# Mutating a minibinder against the UPF0102 protein ACIAD1132

Target, the UPF0102 protein ACIAD1132: MPDMKPVQDIHAHHLGKWAENQALNILQANGFKLVIRNFHSRVGEIDLIVAKADELIFVEVKARTLGSYAAANEVLLVSQQRKIIKTAQYFLNRYPDYQQFYCRFDVICFDFPHKIAKTVQQDFSKLRYDQQWIENAFTL

Starting minibinder: MSFRFDFKDPEEFLEALALFISFFLFRRARGKRERRRRRRELREIFRSFREAERNRENPFSREQVRAFNLVFLEFLLEEAEDEQ

This is the structural model for those sequences.
């Protein structure tokens, strides 16, 4: 399991927060409205829940750098998928008006092909990265 | 062979839902090969359902969509749990 150190936690949170904001911007540019972000359940969390018309998307956001790059597809590992699916069930039980929306699970990935210096200030938007929006990521 | 349903037709929607229920209720397939085949069929039904909603040509009732979501989430959960 990854070891979470205070300094690396701060840097990981900055990249993760940036990625989440970028993903939301992408979703909003495509006409989706934010329903809730960082929805927590007893067993997990979902980064973004967005809706457009009668469609509801549970979105997981991932940002990867070289050195942790081998886990790009492992972001969708079975244990994480289970927690996200159960959390989506909790969401629909708590907000039943969304039960008649067309539901799906998407992943938005940001892959940085180089190691990123772990400094206090980083403008990730100025670095090279690959962006991928994987629709229906859990039904492949 | 693409598996397609016309979800504007209530009878076809009920057939798709019955296949879902059959898969979940009678998962005891006679082997891993048959179980994988049934799973592929269900995925094609889900794909067809989502294409219909994306095209906005199939105004499913609220109860139909709600029923499909319940079965869909249970299917995904069973898929994830079976990989252990």

All structures and binding outcomes described here were predicted by computation, and none was measured.

## Trial 1: R43Y, F60L, F72V and L77I

Predicted affinity following R43Y, F60L, F72V and L77I turned out far lower, and the starting design remained the incumbent, the best design so far. The binder's F60 had rested against target Y102, F72 against T139, and L77 against R82, I85 and K86, while R43 had only grazed T139 and L140. The variant could not be placed reliably on the target. Smaller or branched side chains may have fitted these surfaces poorly, but no single mutation could be blamed.

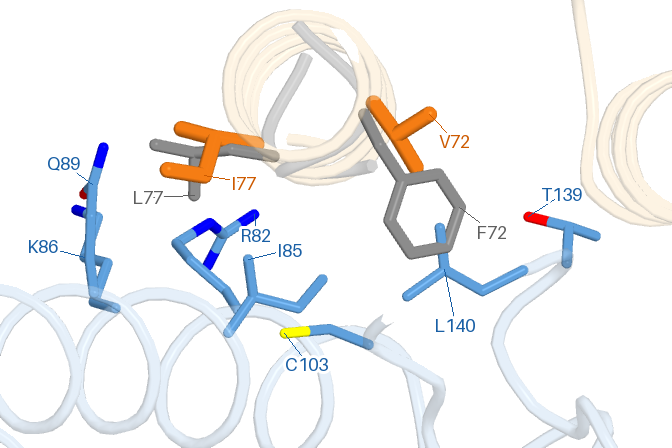
L77I and F72V near target R82, I85, K86 and T139, with old side chains in gray, new ones in orange and target residues in blue. Each close-up shows one of several predicted models, with close polar atoms joined by dashes; only those that persist from model to model count as bonds in the text.

## Trial 2: E81D and E83R

The variant with E81D and E83R was predicted to bind more avidly and became the incumbent. The binder's E81 had hardly reached target R82, whereas the shorter D81 formed a salt bridge with it. Binder position 83 exchanged contact with target V78 for a hydrogen bond to target Q81. These polar pairings at the end of helix 3 may have outweighed the loss of binder R66's hydrogen bond to target Q99.

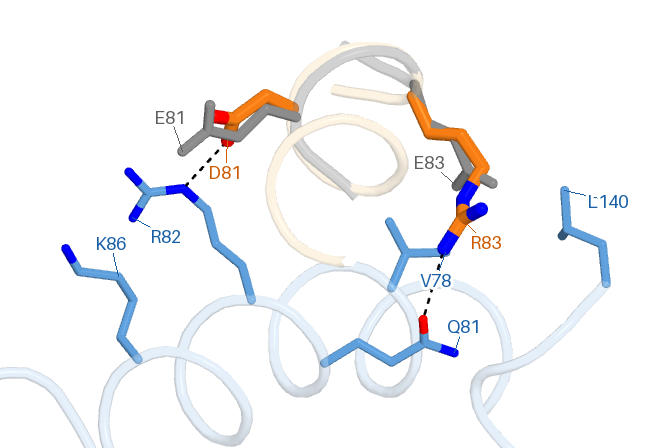
E83R and E81D with target V78, Q81 and R82.

## Trial 3: R50K and E53D

R50K and E53D together gave a looser binder in the prediction and were dropped. In helix 2, the binder's R50 had brushed target N136 and T139, and K50 was equally marginal beside C103 and R104. D53 kept the old glutamate's contact with target Y102, added a hydrogen bond to it and avoided the like charge of target E55. Binder R66 regained its bond to target Q99 while R83 lost its bond to target Q81. These mixed changes did not explain the decline.

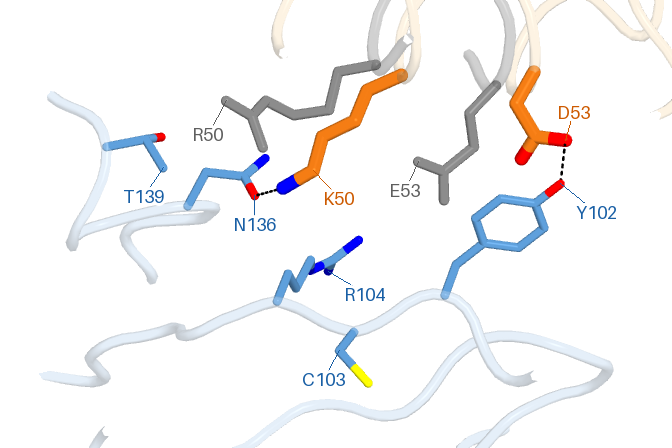
R50K and E53D among target Y102, C103, R104, N136 and T139.

## Trial 4: L77W

L77W was read as a probable loss in affinity, and the leucine stayed. The binder's L77 had nestled against target I85 and K86, but tryptophan lay against R82 instead. Leucine can cover both an isoleucine and the hydrocarbon stem of a lysine, and the broad, rigid indole apparently could not occupy the same spot.

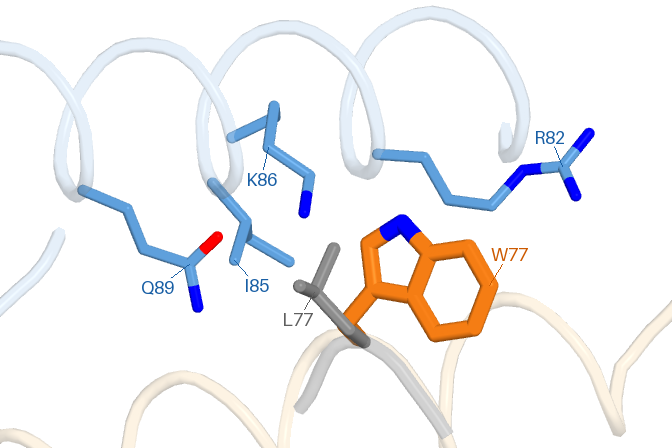
L77W beside target R82, I85, K86 and Q89.

## Trial 5: R50P and F68H

The model estimated that R50P and F68H boosted binding greatly, and both were carried forward. Neither new residue held a lasting contact with the target, and the old ones had offered little. The gains lay elsewhere: binder E53 hydrogen-bonded to target Y102 and moved clear of E55, R66 bonded to Q99, and N69 bonded to the backbone of C103. Proline restricts the backbone and can bend a helix, so it may have reseated helix 2, although its effect could not be separated from that of H68.

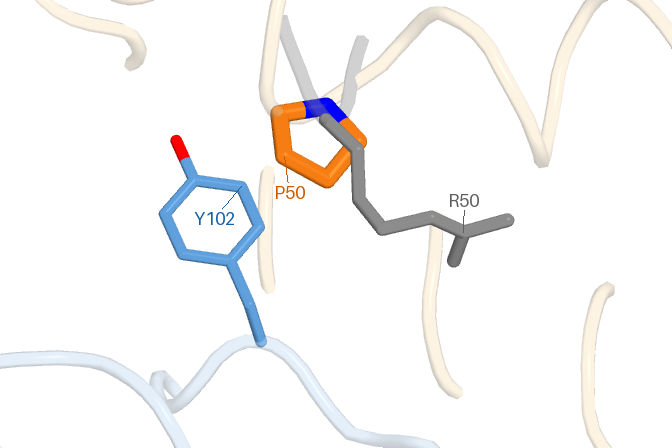
R50P near target Y102, with the old binder laid onto the new pose.

## Trial 6: E53A

Computed affinity after E53A was higher, making this variant the incumbent. The binder's E53 had hydrogen-bonded to target Y102, but its carboxylate now sat close to target D54. Alanine gave up the bond, kept the contact with the tyrosine and removed the like charge. Binder M1 also settled against target Q99. Beside the acidic D54 and E55 of the target, shedding a negative charge seemed to be worth more than a hydrogen bond.

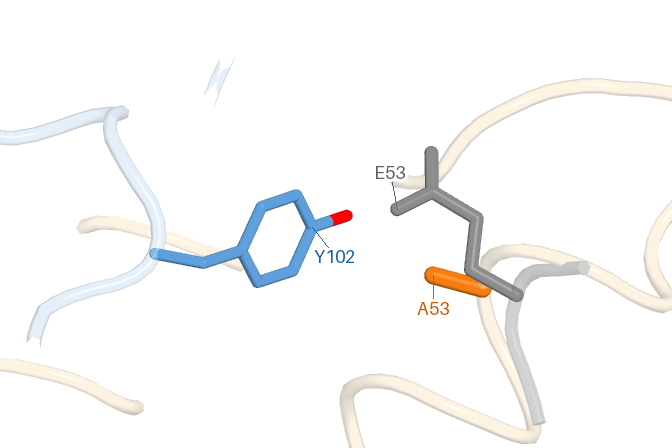
E53A next to target Y102.

## Trial 7: N58E

The N58E variant was expected to bind less avidly than the incumbent and was set aside. Neither side chain at this binder loop position engaged the target. Elsewhere, binder M1 lost its backbone hydrogen bond to target N93 and its contact with Q99, while R43 reached T139, P50 reached Y102 and R54 paired with target D54. The cost was presumably indirect, perhaps through the shape of the loop between helices 2 and 3.

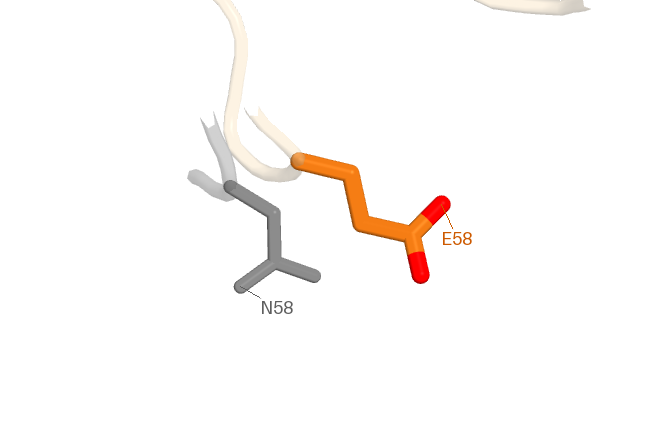
N58E, with no target residue close enough to be drawn.

## Trial 8: F49L, N69P, L77P and D81P

F49L, N69P, L77P and D81P produced a far looser predicted binder, which was rejected. The binder's F49 had leaned on target Y102, N69 had hydrogen-bonded to the backbone of Q99 and F101, L77 had covered R82, I85 and K86, and D81 had paired with R82. No dependable complex emerged. Besides removing these side chains, the mutations put three prolines into helix 3. Proline cannot donate a backbone hydrogen bond, so the main binding helix was probably disrupted.

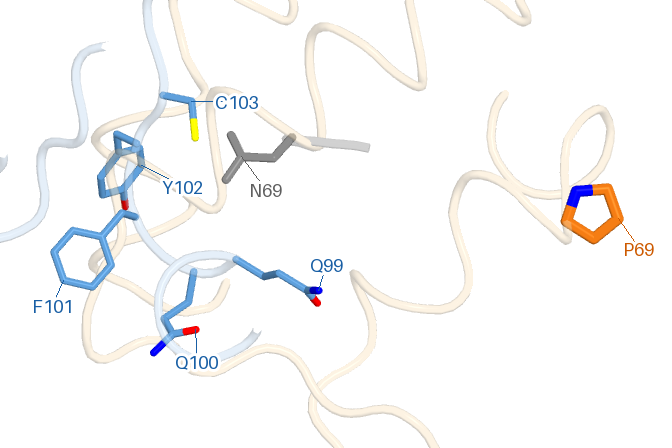
N69P beside target Q99 to C103, with the variant laid onto the earlier design's pose.

## Trial 9: E79V

The forecast for E79V was no real difference in affinity, and the incumbent stood. Although it belonged to the binder's helix 3, position 79 made no persistent target contact as either glutamate or valine, which probably explained its tolerance. Binder R43 gained a contact with target T139 and M1 lost one with Q99, to no apparent net effect.

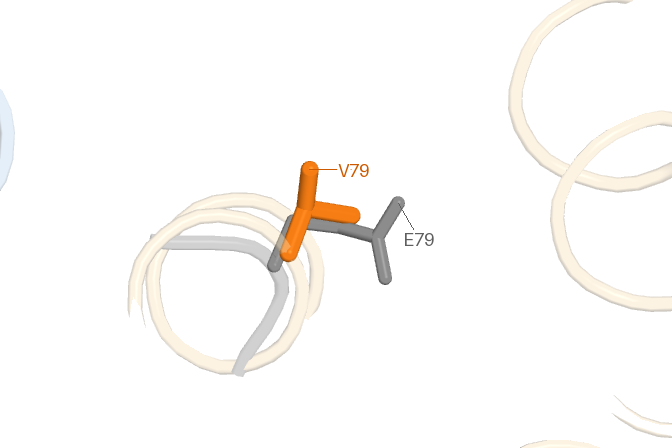
E79V, with no target residue within drawing range.

## Trial 10: A18E and R43A

By the model's estimate, A18E and R43A left binding essentially unchanged, and they were not kept. Neither binder position, in helices 1 and 2 respectively, had a stable hold on the target before or after. Binder R54 formed a salt bridge with target E55, and M1 again left Q99. The long R43 side chain appeared dispensable in this design.

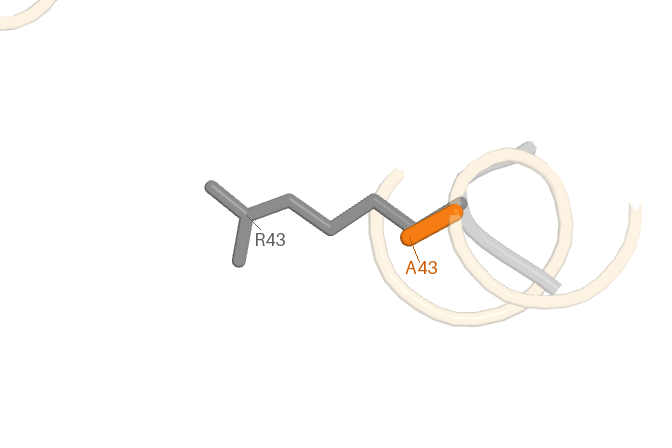
R43A, with no target residue near enough to show.

## Trial 11: F72A and R83F

Predicted affinity following F72A and R83F stayed about level, so the incumbent was retained. The binder lost F72's contact with target T139 and R83's hydrogen bond to target Q81, and neither replacement found a partner. At the binder's N-terminus, M1 moved from target N93 and Q99 to Q89, and F3 took up Q99. Either the lost contacts mattered little or this rearrangement compensated for them.

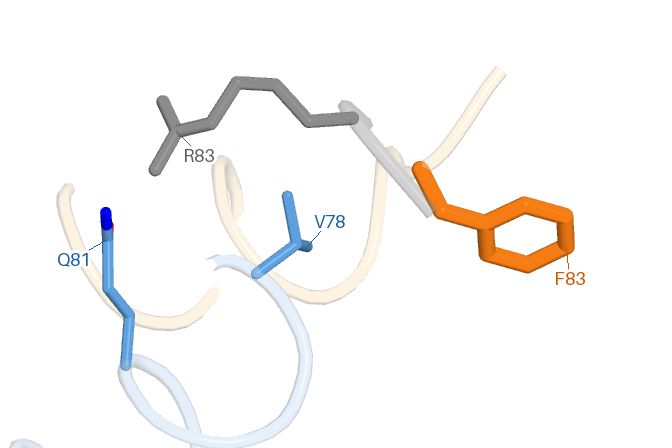
R83F near target V78 and Q81.

## Trial 12: F49V

The F49V variant was predicted to bind far less avidly and was discarded. Valine at this binder position still touched target Y102, but a small branched side chain offers much less surface than an aromatic ring and is less comfortable in a helix. Binder M1 also lost target N93 and Q99, and R54 paired with E55 while approaching the like-charged R104. The size of the loss suggested that touching Y102 was not enough, and that the phenyl ring covered it better or supported the binder's own fold.

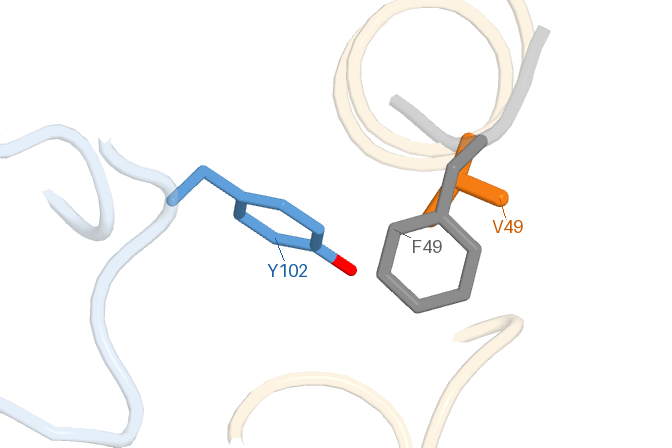
F49V against target Y102.

## Trial 13: L73M and R83I

With L73M and R83I, the modelled binder was far looser, and neither mutation was adopted. The binder's L73 had sat among target I85, Q89 and F105, and methionine extended further, to A88, L92 and C103. I83 traded the hydrogen bond to target Q81 for contact with V78, and binder M1 lost N93 and Q99. Replacing R83 had been tolerated in trial 11, which cast suspicion on the flexible methionine without isolating it. Wider contact did not mean a better predicted fit.

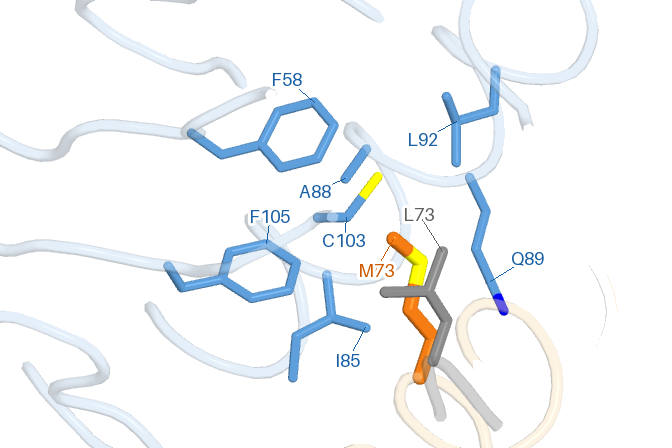
L73M among target I85, A88, Q89, L92, C103 and F105.

## Trial 14: F24E, Q64E, F72N and E79V

F24E, Q64E, F72N and E79V amounted to a probable gain in affinity, and all four entered the incumbent. Binder positions 24, 64 and 79 stayed off the target, while N72 gave up the phenylalanine's contact with target T139 and just brushed C103. Binder M1 shifted to target Q89, F3 met Q99, and R54 paired with E55. Similar shifts had appeared in trials without any gain, and E79V alone had been neutral, so the source of the improvement remained unclear.

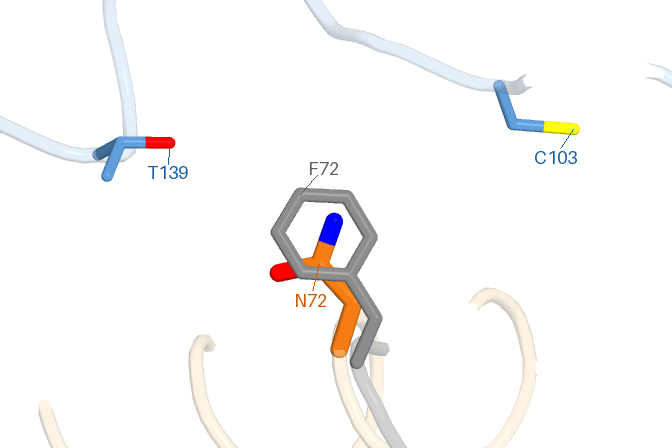
F72N with target C103 and T139.

## Trial 15: F49L and R54D

The model estimated that F49L and R54D diminished binding sharply, and the incumbent was unchanged. The binder's F49 had lain against target Y102, and R54 had formed salt bridges with target E55 and E135 despite the nearby R104. The variant had no trustworthy binding pose. Aspartate would bring a negative charge to those glutamates, and leucine removed the ring whose loss had been costly in trial 12. Either could have been responsible.

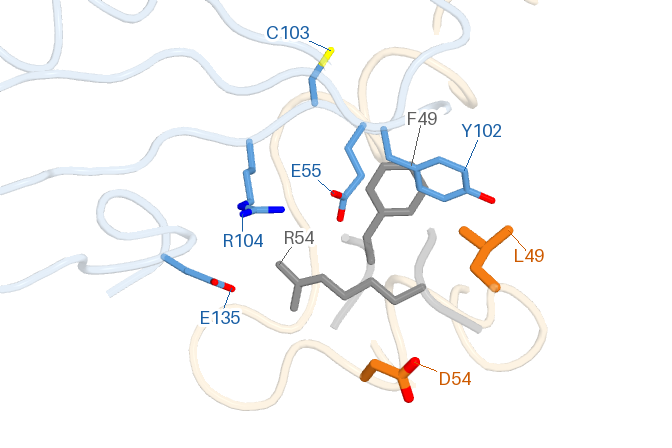
R54D and F49L near target E55, Y102, R104 and E135, with the variant laid onto the earlier design's pose.

## Trial 16: M1T, N58V, F60L and Q84Y

Computed affinity following M1T, N58V, F60L and Q84Y was far lower, and the set was rejected. All four lay outside the binder's helices. T1 lost the methionine's contact with target Q89, V58 stayed off the target, L60 scarcely reached Y102, and Y84 only skimmed V78 and S79 where glutamine had rested on V78. Binder L73 also lost target A88. F60L had appeared in trial 1 as well, hinting that its ring mattered, but it was never tested alone.

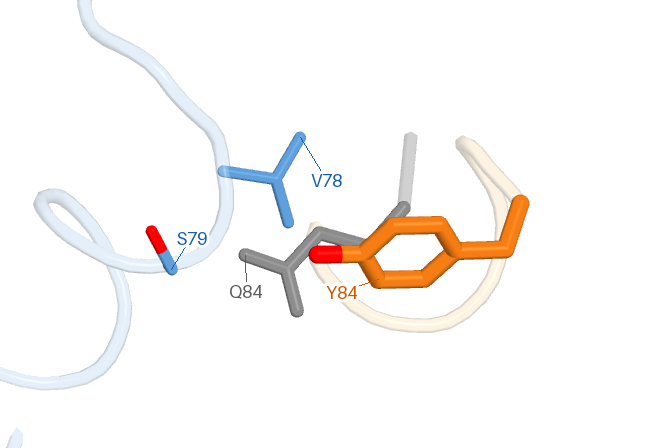
Q84Y by target V78 and S79, with the old binder laid onto the new pose.

## Trial 17: F46Y

The F46Y variant was expected to bind far less avidly, and phenylalanine was kept. The binder's F46 had made a backbone hydrogen bond to target N136, whereas Y46 lay against T139. Binder R43 and R83 bonded to the backbone of target L140 and L76 reached T139, but F49 came off Y102, and M1 and F3 left Q89 and Q99. One added hydroxyl seemed to shift the binder toward the target's C-terminus at the expense of more valuable contacts.

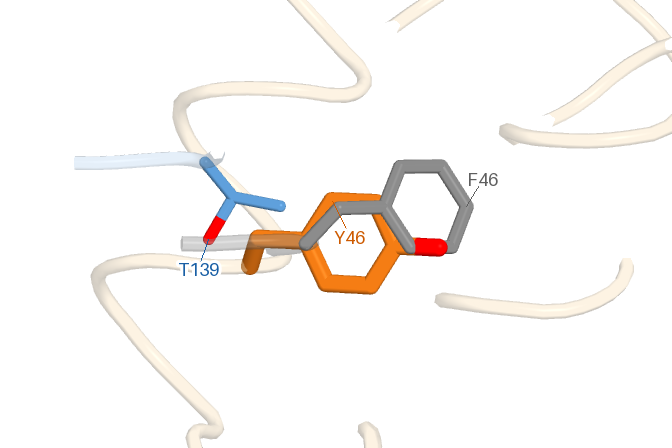
F46Y near target T139, with the old binder laid onto the new pose.

## Trial 18: R47G and E74V

R47G and E74V yielded a far looser binder in the prediction and were not carried forward. The binder's R47 had made a backbone hydrogen bond to target N136, which G47 did not maintain, perhaps because glycine loosened helix 2. E74 had hydrogen-bonded to target Q89, which the nonpolar V74 barely approached. Binder R62 also lost its bond to target Q100, M1 left Q89 and L73 left A88. A new bond from R83 to the backbone of target L140 evidently did not compensate.

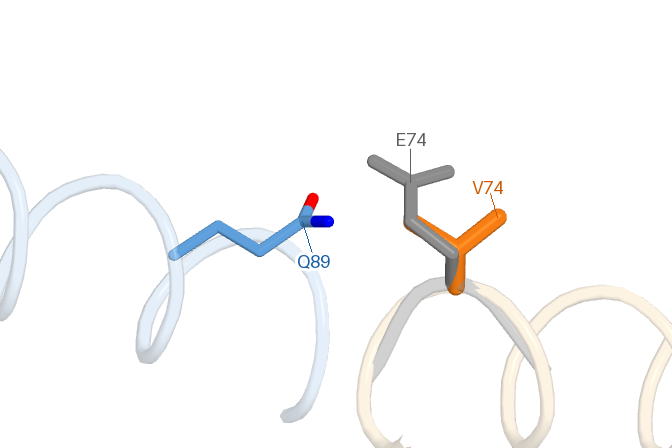
E74V beside target Q89.

## The final design

The best design overall came from trial 14 and carried F24E, R50P, E53A, Q64E, F68H, F72N, E79V, E81D and E83R. It was predicted to bind far better than the starting design, with a confidently modelled interface.

Final minibinder: MSFRFDFKDPEEFLEALALFISFELFRRARGKRERRRRRRELREIFRSFPEAARNRENPFSREEVRAHNLVNLEFLLEVADDRQ

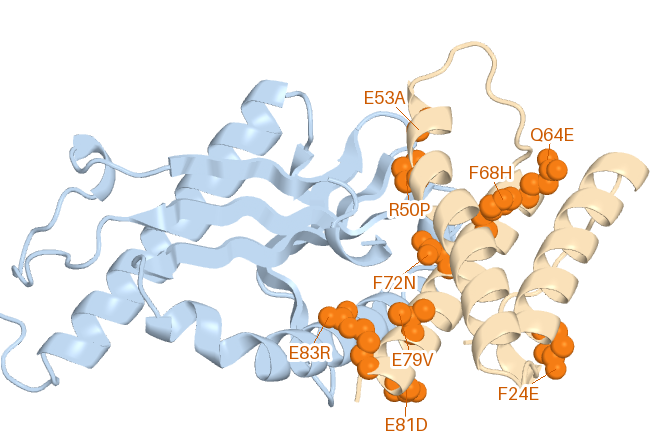
The whole final complex, with the target in pale blue, the binder in pale orange and the side chains that differ from the start as orange spheres.

## What the target wants from a binder

The predictions favored a hydrophobic cover for target Y102, supplied by the binder's F49, F60 and V65 with small residues at 52 and 53. The case for an aromatic ring was clearest at 49. Along helix 3, they favored leucines at 73, 76 and 77 against the target surface formed by I85, K86, F105 and F138. Tryptophan at 77 was unfavorable, and methionine at 73 was suspect.

Polar contacts framed these patches. Binder N69 bonded to the target backbone at Q99, F101 and C103, while R62, R66 and E74 bonded to target Q100, Q99 and Q89. Of these, N69 and E74 were changed only alongside other mutations, and R62 and R66 were never varied. The favored charges complemented the target, with binder D81 facing R82, binder R54 facing E55 and E135, and no acid at binder position 53.

The best models also kept F46 and R47, whose backbones bonded to target N136, and included P50 and H68, which had arrived together. Binder positions 18, 43, 72, 79 and 83 tolerated at least some substitutions. The predictions argued against prolines in helix 3, tyrosine at 46 and smaller side chains around target Y102, and against assuming that a position away from the interface, such as binder N58, was free to change.